The starting design is a nanobody that sits against a largely helical surface of its target, a VapC family toxin from a type II toxin-antitoxin system of Alphaproteobacteria.

Target sequence: MVIDASATLVWCFQDEIGEADLHLLDRLRSERIDVPGLWLLELANALALAERKRRITAADTAGFLSLLEQLDIDVHAETWRDVFSTILPLSRAQTLTAYDAAYLDLAMRLGVPLASKDRALCAAAERVGVEVVAV

Starting nanobody: EVQLLESGGGLVQPGGSLRLSCAASGRNFIIVAMAWFRQAPGKERELVSEISREGKTKYADSVKGRFTISRDNSKNTLYLQMNSLKPEDTAVYYCNALALLGAFLLNYWGQGTLVTVSS

Predicted starting complex, target first:
Amino acid sequence: MVIDASATLVWCFQDEIGEADLHLLDRLRSERIDVPGLWLLELANALALAERKRRITAADTAGFLSLLEQLDIDVHAETWRDVFSTILPLSRAQTLTAYDAAYLDLAMRLGVPLASKDRALCAAAERVGVEVVAV
Amino acid sequence: EVQLLESGGGLVQPGGSLRLSCAASGRNFIIVAMAWFRQAPGKERELVSEISREGKTKYADSVKGRFTISRDNSKNTLYLQMNSLKPEDTAVYYCNALALLGAFLLNYWGQGTLVTVSS
Repeated sequence: MVIDASATLVWCFQDEIGEADLHLLDRLRSERIDVPGLWLLELANALALAERKRRITAADTAGFLSLLEQLDIDVHAETWRDVFSTILPLSRAQTLTAYDAAYLDLAMRLGVPLASKDRALCAAAERVGVEVVAV
Repeated sequence: EVQLLESGGGLVQPGGSLRLSCAASGRNFIIVAMAWFRQAPGKERELVSEISREGKTKYADSVKGRFTISRDNSKNTLYLQMNSLKPEDTAVYYCNALALLGAFLLNYWGQGTLVTVSS
């Protein structure tokens, strides 16, 4: 399954966790997770910002990273060709940011479902025949 | 910290029934998953049954059709209905819970409840 930063970060922010998020987390304990390389930077940026705003502590970040280490996560680095020959055209065709298109491209290439809280990304996934997991 | 309290174990004759309960308590935790394990004398601890938050169940082959797992998410309570009990079901039964405590995903174990099946 491909997950994006929006579906992942909620596990660090307990005030945002809903039943669908807990169902996804429980499911992902036994499933392979596939993410683009940018996912790491998106998480790092969001965690740093949340700490700066005192929404979370450094201990909360450590707990979240420990949670991620318990999951079967495979990080897929994008090549120059992936970005400019595939992701950029997909971004244009689906009216997505290049960041969202990177997630969609990965799900399409692997033939796996996508989980995201981003409505535009989910709608694009449905248009191209990628299964969307509710979150 | 999360605490798990098992109850419902005891001595029962072959063919009898027991219902185990496991109540989770503590502060600032969210239960992600719950399961029953057992350990017979001289054996390794084994999974008996697990239940997802959606209510999907899995059973060890040795208990299928005889045992029923259920959970009450509102009470953070896990149940195991054990029917048609056999001497080979004799074991200490442990509740296991996977919980979010803050952002940490941690496993918790109960103290166990003894089930003895004998004539």

Numbering runs sequentially along each chain, without an antibody scheme. All structures and binding outcomes here are computed rather than measured.

The binder's CDR1 and CDR2 loops lie mainly along the target helix bearing Glu19, Leu22, His23 and Asp26. CDR3 reaches Leu25 and Arg29 in that stretch of the target, as well as target Cys12, Gln14 and the helix bearing Gly63, Phe64, Leu67 and Gln70. Each step makes replacements in the best binder so far, called the reference, and is compared with it.

## Step 1: Leu105

What does p.Leu105Asn do in CDR3? It ranks far worse than the reference. Leu105 rests against target Leu67 and makes a backbone hydrogen bond to Gln70, whereas the variant has no reliable placement. Asparagine keeps the backbone groups, so lost hydrophobic contact is the likelier cause.

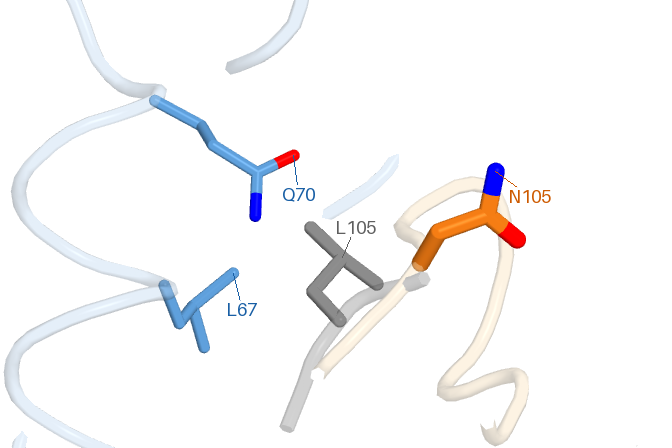
The p.Leu105Asn replacement, with the old side chain gray, the new one orange, and target Leu67 and Gln70 blue. Here and below, any dashes link polar atoms that lie close in one sampled model; the discussion ignores those that don't recur across predictions.

## Step 2: Val32 and Phe104

How do two leucines, p.Val32Leu/p.Phe104Leu, fare? The pair scores far below the reference. Val32 touches target Asp26 and Phe104 covers target Gly63, but the variant's contacts are uncertain. A flat ring may suit the open surface over a glycine better than leucine does, although neither replacement is tested alone.

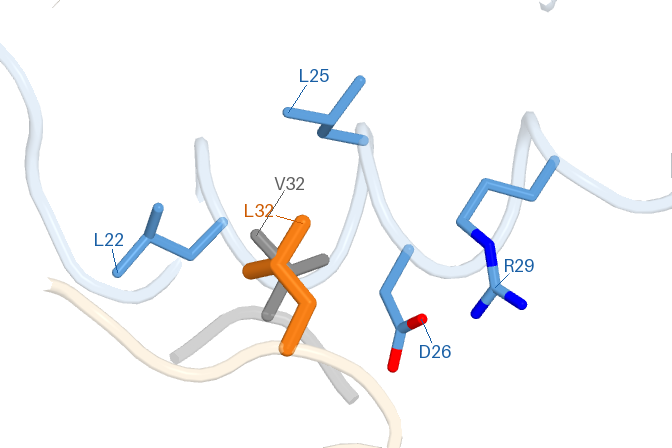
The p.Val32Leu site beside target Leu22, Leu25, Asp26 and Arg29.

## Step 3: Ala33 and Ala103

What follows from enlarging two alanines with p.Ala33Tyr/p.Ala103Leu? The design ranks worse. Ala33 only grazes target Asp26 and Arg29, while Ala103 nestles among target Cys12, Gly63 and Phe64. Either larger residue could crowd its site, but no dependable complex emerges to show which.

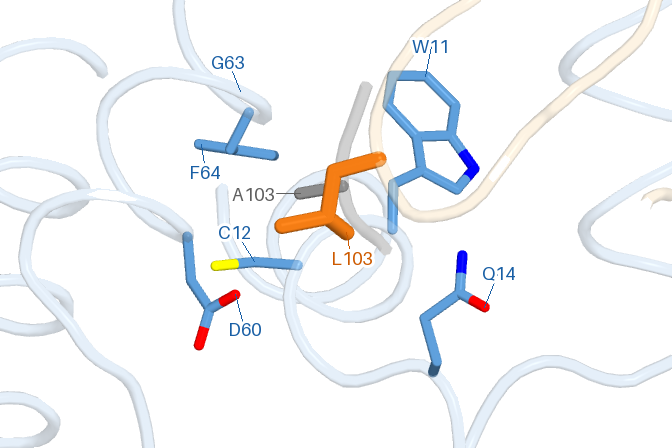
The p.Ala103Leu site among target Trp11, Cys12, Gly63 and Phe64.

## Step 4: Arg53 and Gly102

Where does p.Arg53Lys/p.Gly102Leu land? It is predicted to bind far more weakly. In the reference, Arg53 forms a salt bridge with target Glu19 and touches Leu22 and His23, while the Gly102 backbone hydrogen-bonds to target Gln14. The variant's position is unresolved. Lysine keeps the charge with less reach, and leucine restricts the backbone, so either may contribute.

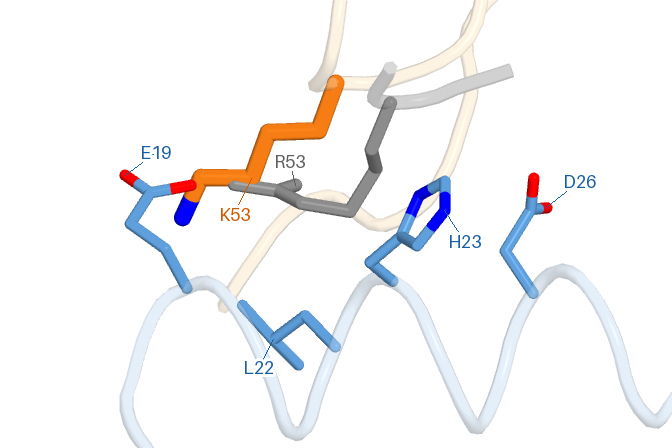
The p.Arg53Lys site near target Glu19, Leu22, His23 and Asp26.

## Step 5: Ile30

What is the effect of p.Ile30Thr in CDR1? It is predicted to be strongly deleterious. Ile30 leans on target Gln14 and Leu22, and with threonine the binder finds no convincing fit. Both side chains branch at the beta carbon, which suggests that isoleucine's larger nonpolar surface is what matters.

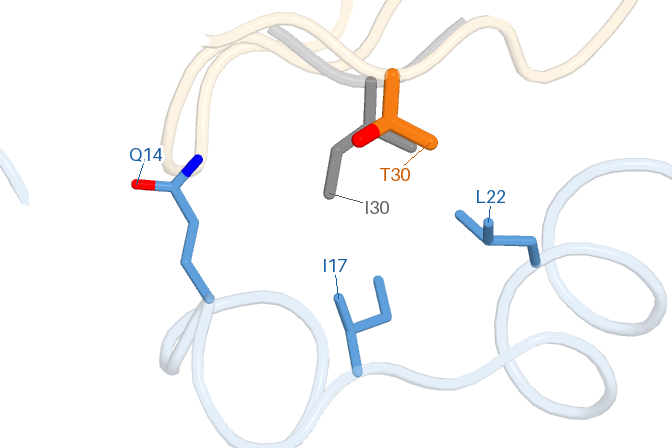
The p.Ile30Thr site with target Gln14, Ile17 and Leu22.

## Step 6: Glu54 and Leu100

How does the binder respond to p.Glu54Asp/p.Leu100Val? It ranks far worse. Glu54 meets target His23 and Leu100 meets target Leu25, but their successors cannot be located reliably. Each replacement keeps the chemical class and removes a carbon, so lost reach is plausible at either site.

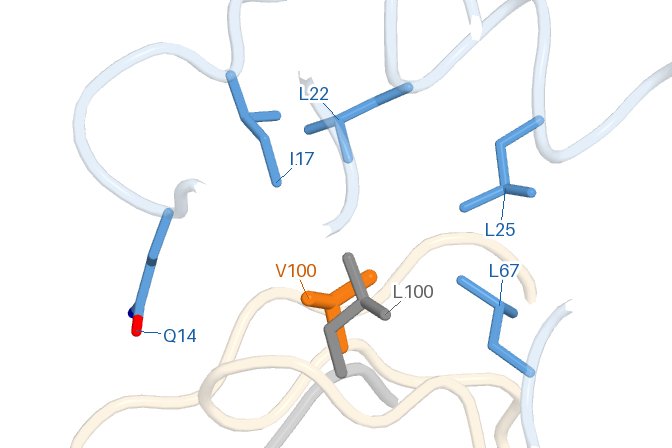
The p.Leu100Val site near target Ile17, Leu22, Leu25 and Leu67.

## Step 7: Ile31 and Ala103

What comes of p.Ile31Val/p.Ala103Pro? The pair ranks better, and both replacements enter the reference. Binder position 31 has no lasting target contact before or after. Pro103 keeps alanine's contacts with target Cys12, Gly63 and Phe64 and adds Asp60. Its compact ring may fill the site and stiffen CDR3, though an indirect contribution from Val31 remains possible.

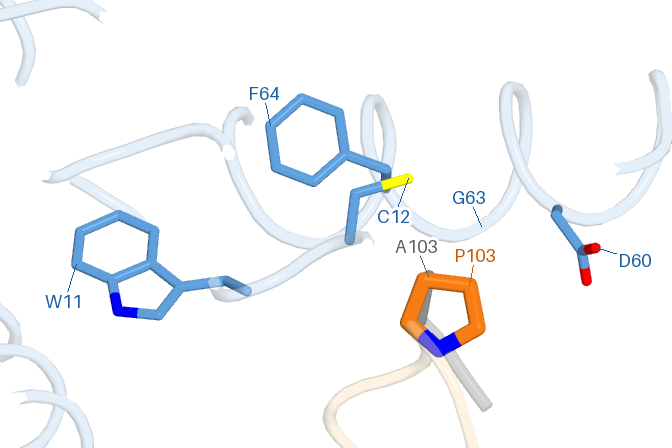
The p.Ala103Pro site among target Cys12, Asp60, Gly63 and Phe64.

## Step 8: Leu100 and Pro103

How does CDR3 take to p.Leu100Ile/p.Pro103Ile? The result scores far below the reference. Leu100's contact with target Leu25 and Pro103's seat by target Gly63 and Phe64 give way to an uncertain arrangement. Both new residues are hydrophobic, so shape or backbone preference probably matters at one site or both.

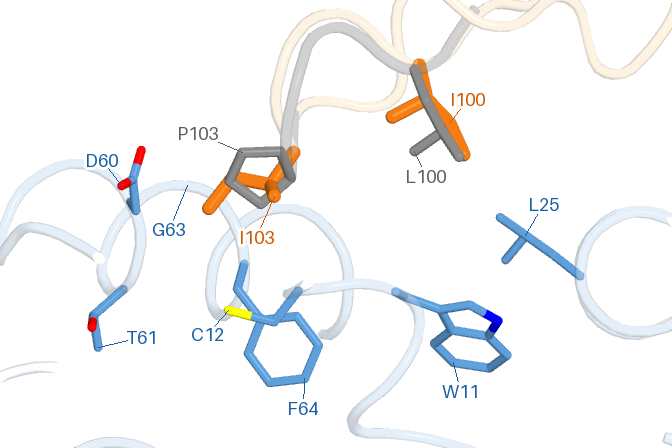
The p.Leu100Ile/p.Pro103Ile sites with target Cys12, Leu25, Asp60 and Phe64.

## Step 9: Leu100 and Pro103

And what of p.Leu100Phe/p.Pro103Glu at the same positions? Predicted binding is much weaker, with no trustworthy bound structure. Phenylalanine may be too bulky beside target Leu25, while glutamate would bring a negative charge to where proline touches target Asp60 and Phe64. These possibilities are not separated.

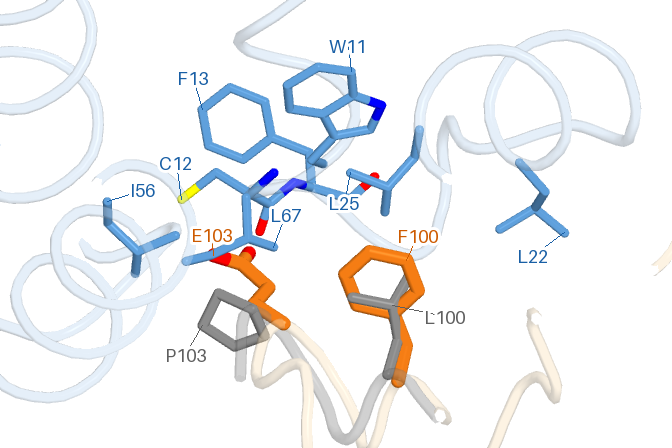
The p.Leu100Phe/p.Pro103Glu variant laid onto the earlier design's pose, near target Trp11, Cys12, Leu25 and Leu67.

## Step 10: Arg53

What happens with p.Arg53Tyr alone? It is predicted to be roughly neutral, and the reference keeps arginine. Tyrosine gives up the salt bridge to target Glu19 but still touches Glu19 and Leu22, adding contact with target His23 and a backbone hydrogen bond to Asp26. The gains appear to offset the loss.

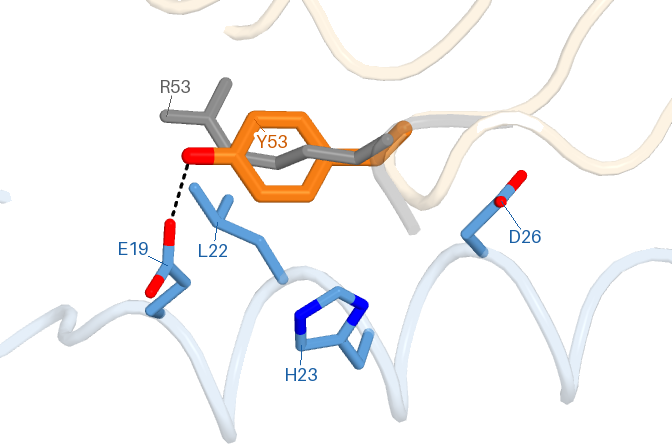
The p.Arg53Tyr site beside target Glu19, Leu22, His23 and Asp26.

## Step 11: Glu54 and Gly102

How do two histidines, p.Glu54His/p.Gly102His, compare? They rank far worse. Glu54 lies against target His23 and Gly102 bonds to target Gln14, but the variant is too uncertain to assign contacts. As in step 4, glycine gains a side chain, which casts suspicion on that position without isolating it.

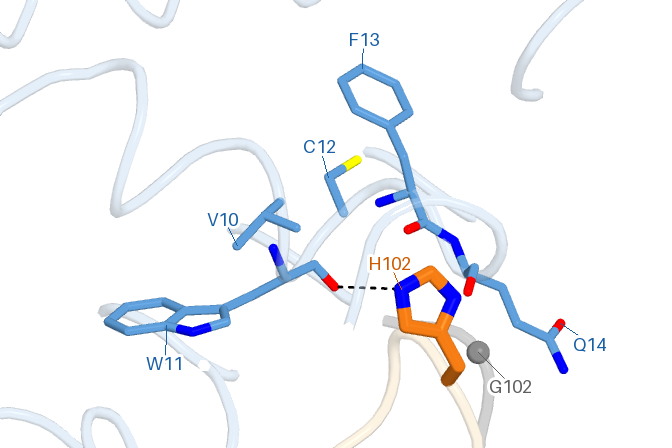
The p.Gly102His site near target Trp11, Cys12, Phe13 and Gln14.

## Step 12: Arg53 and Gly102

What does p.Arg53Tyr/p.Gly102Asp yield? The combination is predicted to be severely deleterious, and its binding geometry is undetermined. Tyrosine alone is about neutral on this same reference, so the evidence points to Asp102. Glycine's small size or backbone freedom probably enables the hydrogen bond to target Gln14.

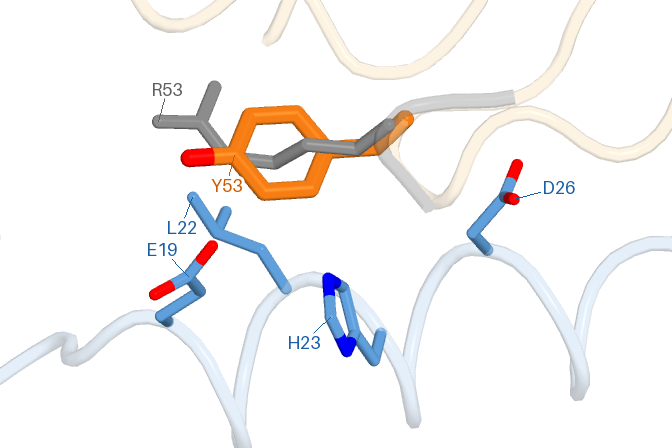
The p.Arg53Tyr replacement with target Glu19, Leu22, His23 and Asp26.

## Step 13: Asn28 and Phe104

Where does p.Asn28Asp/p.Phe104Asn rank? It falls far below the reference. Asn28 only brushes target Gln14, whereas Phe104 lies over target Gly63, and the variant settles into no clear position. Losing the aromatic face is a reasonable explanation, consistent with step 2, but the added charge could also matter.

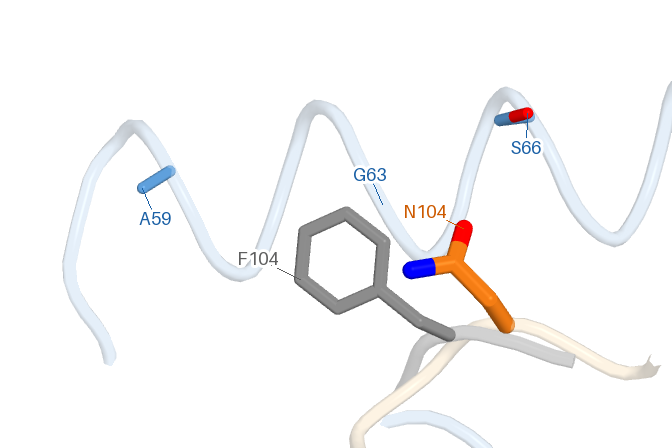
The p.Phe104Asn site facing target Ala59, Gly63 and Ser66.

## Step 14: Glu54

What does p.Glu54Phe do in CDR2? It is predicted to bind more tightly and becomes the reference. Where glutamate touches target His23, phenylalanine spans Leu22, His23 and Asp26, probably covering the helix better with its broad ring.

Contacts also shift elsewhere. Binder Glu50 gains a salt bridge with target Arg29, binder Ser52 hydrogen-bonds to target Asp26, and binder Leu105 now presses against target Gln70. Meanwhile, binder Val32 loses its contact with target Asp26.

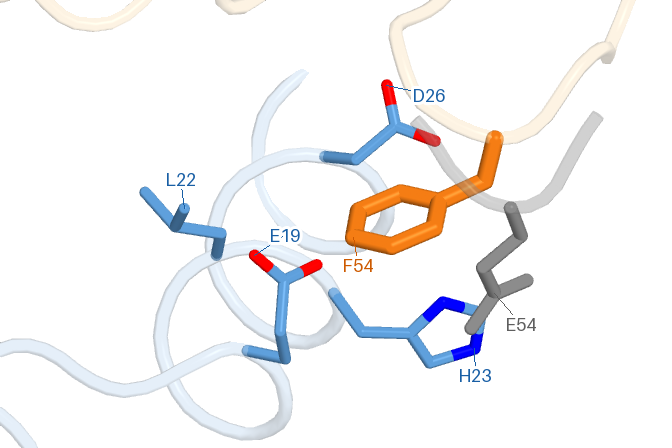
The p.Glu54Phe site beside target Glu19, Leu22, His23 and Asp26.

## Step 15: Lys56 and Leu98

How do two tyrosines, p.Lys56Tyr/p.Leu98Tyr, fare? They score far below the reference. Lys56 skims target Asp26 and Ser30, and Leu98 rests on target Arg29. Crowding near Arg29 or losing a positive charge near Asp26 could be responsible, but the variant gives no reliable structure to decide.

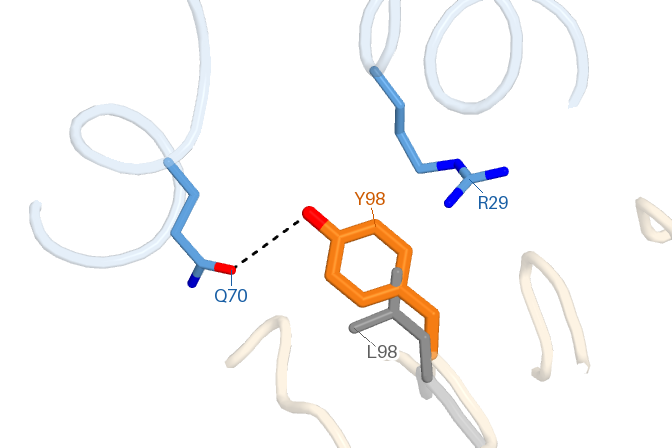
The p.Leu98Tyr site with target Arg29 and Gln70.

## Step 16: Arg53 and Gly102

What follows from p.Arg53Ile/p.Gly102Leu? The design ranks far worse and cannot be placed with confidence. Isoleucine cannot reproduce arginine's salt bridge with target Glu19, and leucine may disturb the backbone that meets target Gln14. The outcome matches every other replacement of Gly102, although both changes may contribute.

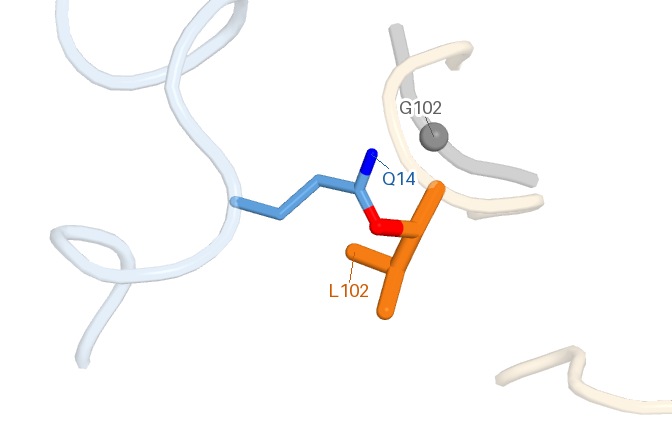
The p.Gly102Leu site next to target Gln14.

## Step 17: Glu50 and Ser52

How does CDR2 respond to p.Glu50Trp/p.Ser52Asn? Binding is predicted to be far weaker, with no well-defined complex. Tryptophan removes the charge that pairs with target Arg29, and asparagine may be too long to copy serine's hydrogen bond to target Asp26. Their separate costs are unknown.

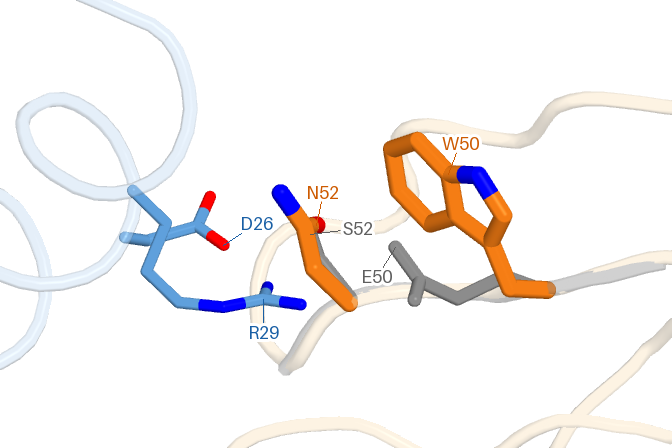
The p.Glu50Trp/p.Ser52Asn variant laid onto the earlier design's pose, with target Asp26 and Arg29.

## Step 18: Val32 and Phe104

What comes of p.Val32Leu/p.Phe104Trp? The pair scores above the reference and is carried forward. Val32 only just reaches target Leu25 and Arg29, whereas Leu32 sits against both and against Asp26. Trp104 keeps the contact with target Gly63 and extends to Ala62 and Ser66.

Either replacement may supply the gain. Leu32 also appears in the much poorer variant of step 2, so that loss probably reflects Leu104 or the earlier sequence background.

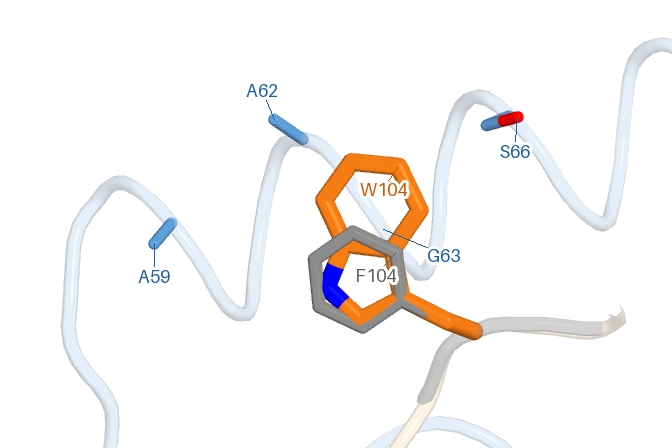
The p.Phe104Trp site facing target Ala59, Ala62, Gly63 and Ser66.

## What this target wants

The best design overall comes from step 18 and carries p.Ile31Val/p.Val32Leu/p.Glu54Phe/p.Ala103Pro/p.Phe104Trp. It ranks far better than the start, and its interface is predicted with confidence.

Final nanobody: EVQLLESGGGLVQPGGSLRLSCAASGRNFIVLAMAWFRQAPGKERELVSEISRFGKTKYADSVKGRFTISRDNSKNTLYLQMNSLKPEDTAVYYCNALALLGPWLLNYWGQGTLVTVSS

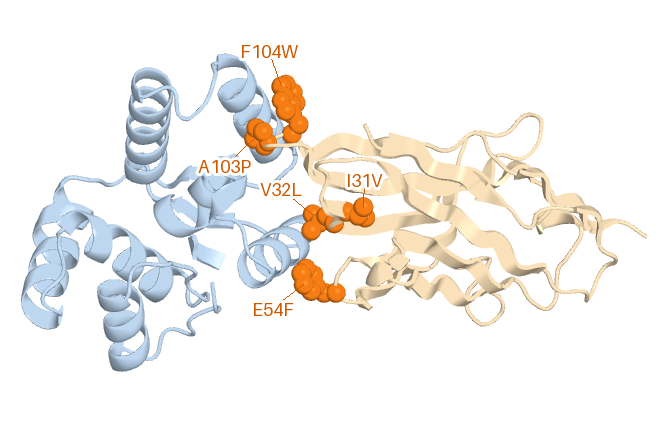
The whole final complex, with the target pale blue, the binder pale orange, and side chains that differ from the start as orange spheres.

Along the target helix from Glu19 to Arg29, the predictions favor hydrophobic cover from binder Ile30, Leu32, Phe54, Leu98 and Leu100. Polar partners complete this face: binder Glu50, Ser52 and Arg53 pair with target Arg29, Asp26 and Glu19, respectively. Tyrosine serves about as well at position 53.

In CDR3, they favor Gly102 for the backbone bond to target Gln14, compact Pro103 against target Asp60, Gly63 and Phe64, a broad aromatic at 104 over target Gly63, and Leu105 against target Leu67 and Gln70.

The predictions argue most directly against small polar residues at binder positions 30 and 105 and against adding a side chain at 102. More tentatively, because the evidence comes from paired replacements, they disfavor reshaping Leu100, placing bulky or charged residues at 103, removing the ring at 104, and enlarging Glu50, Ser52 or Leu98.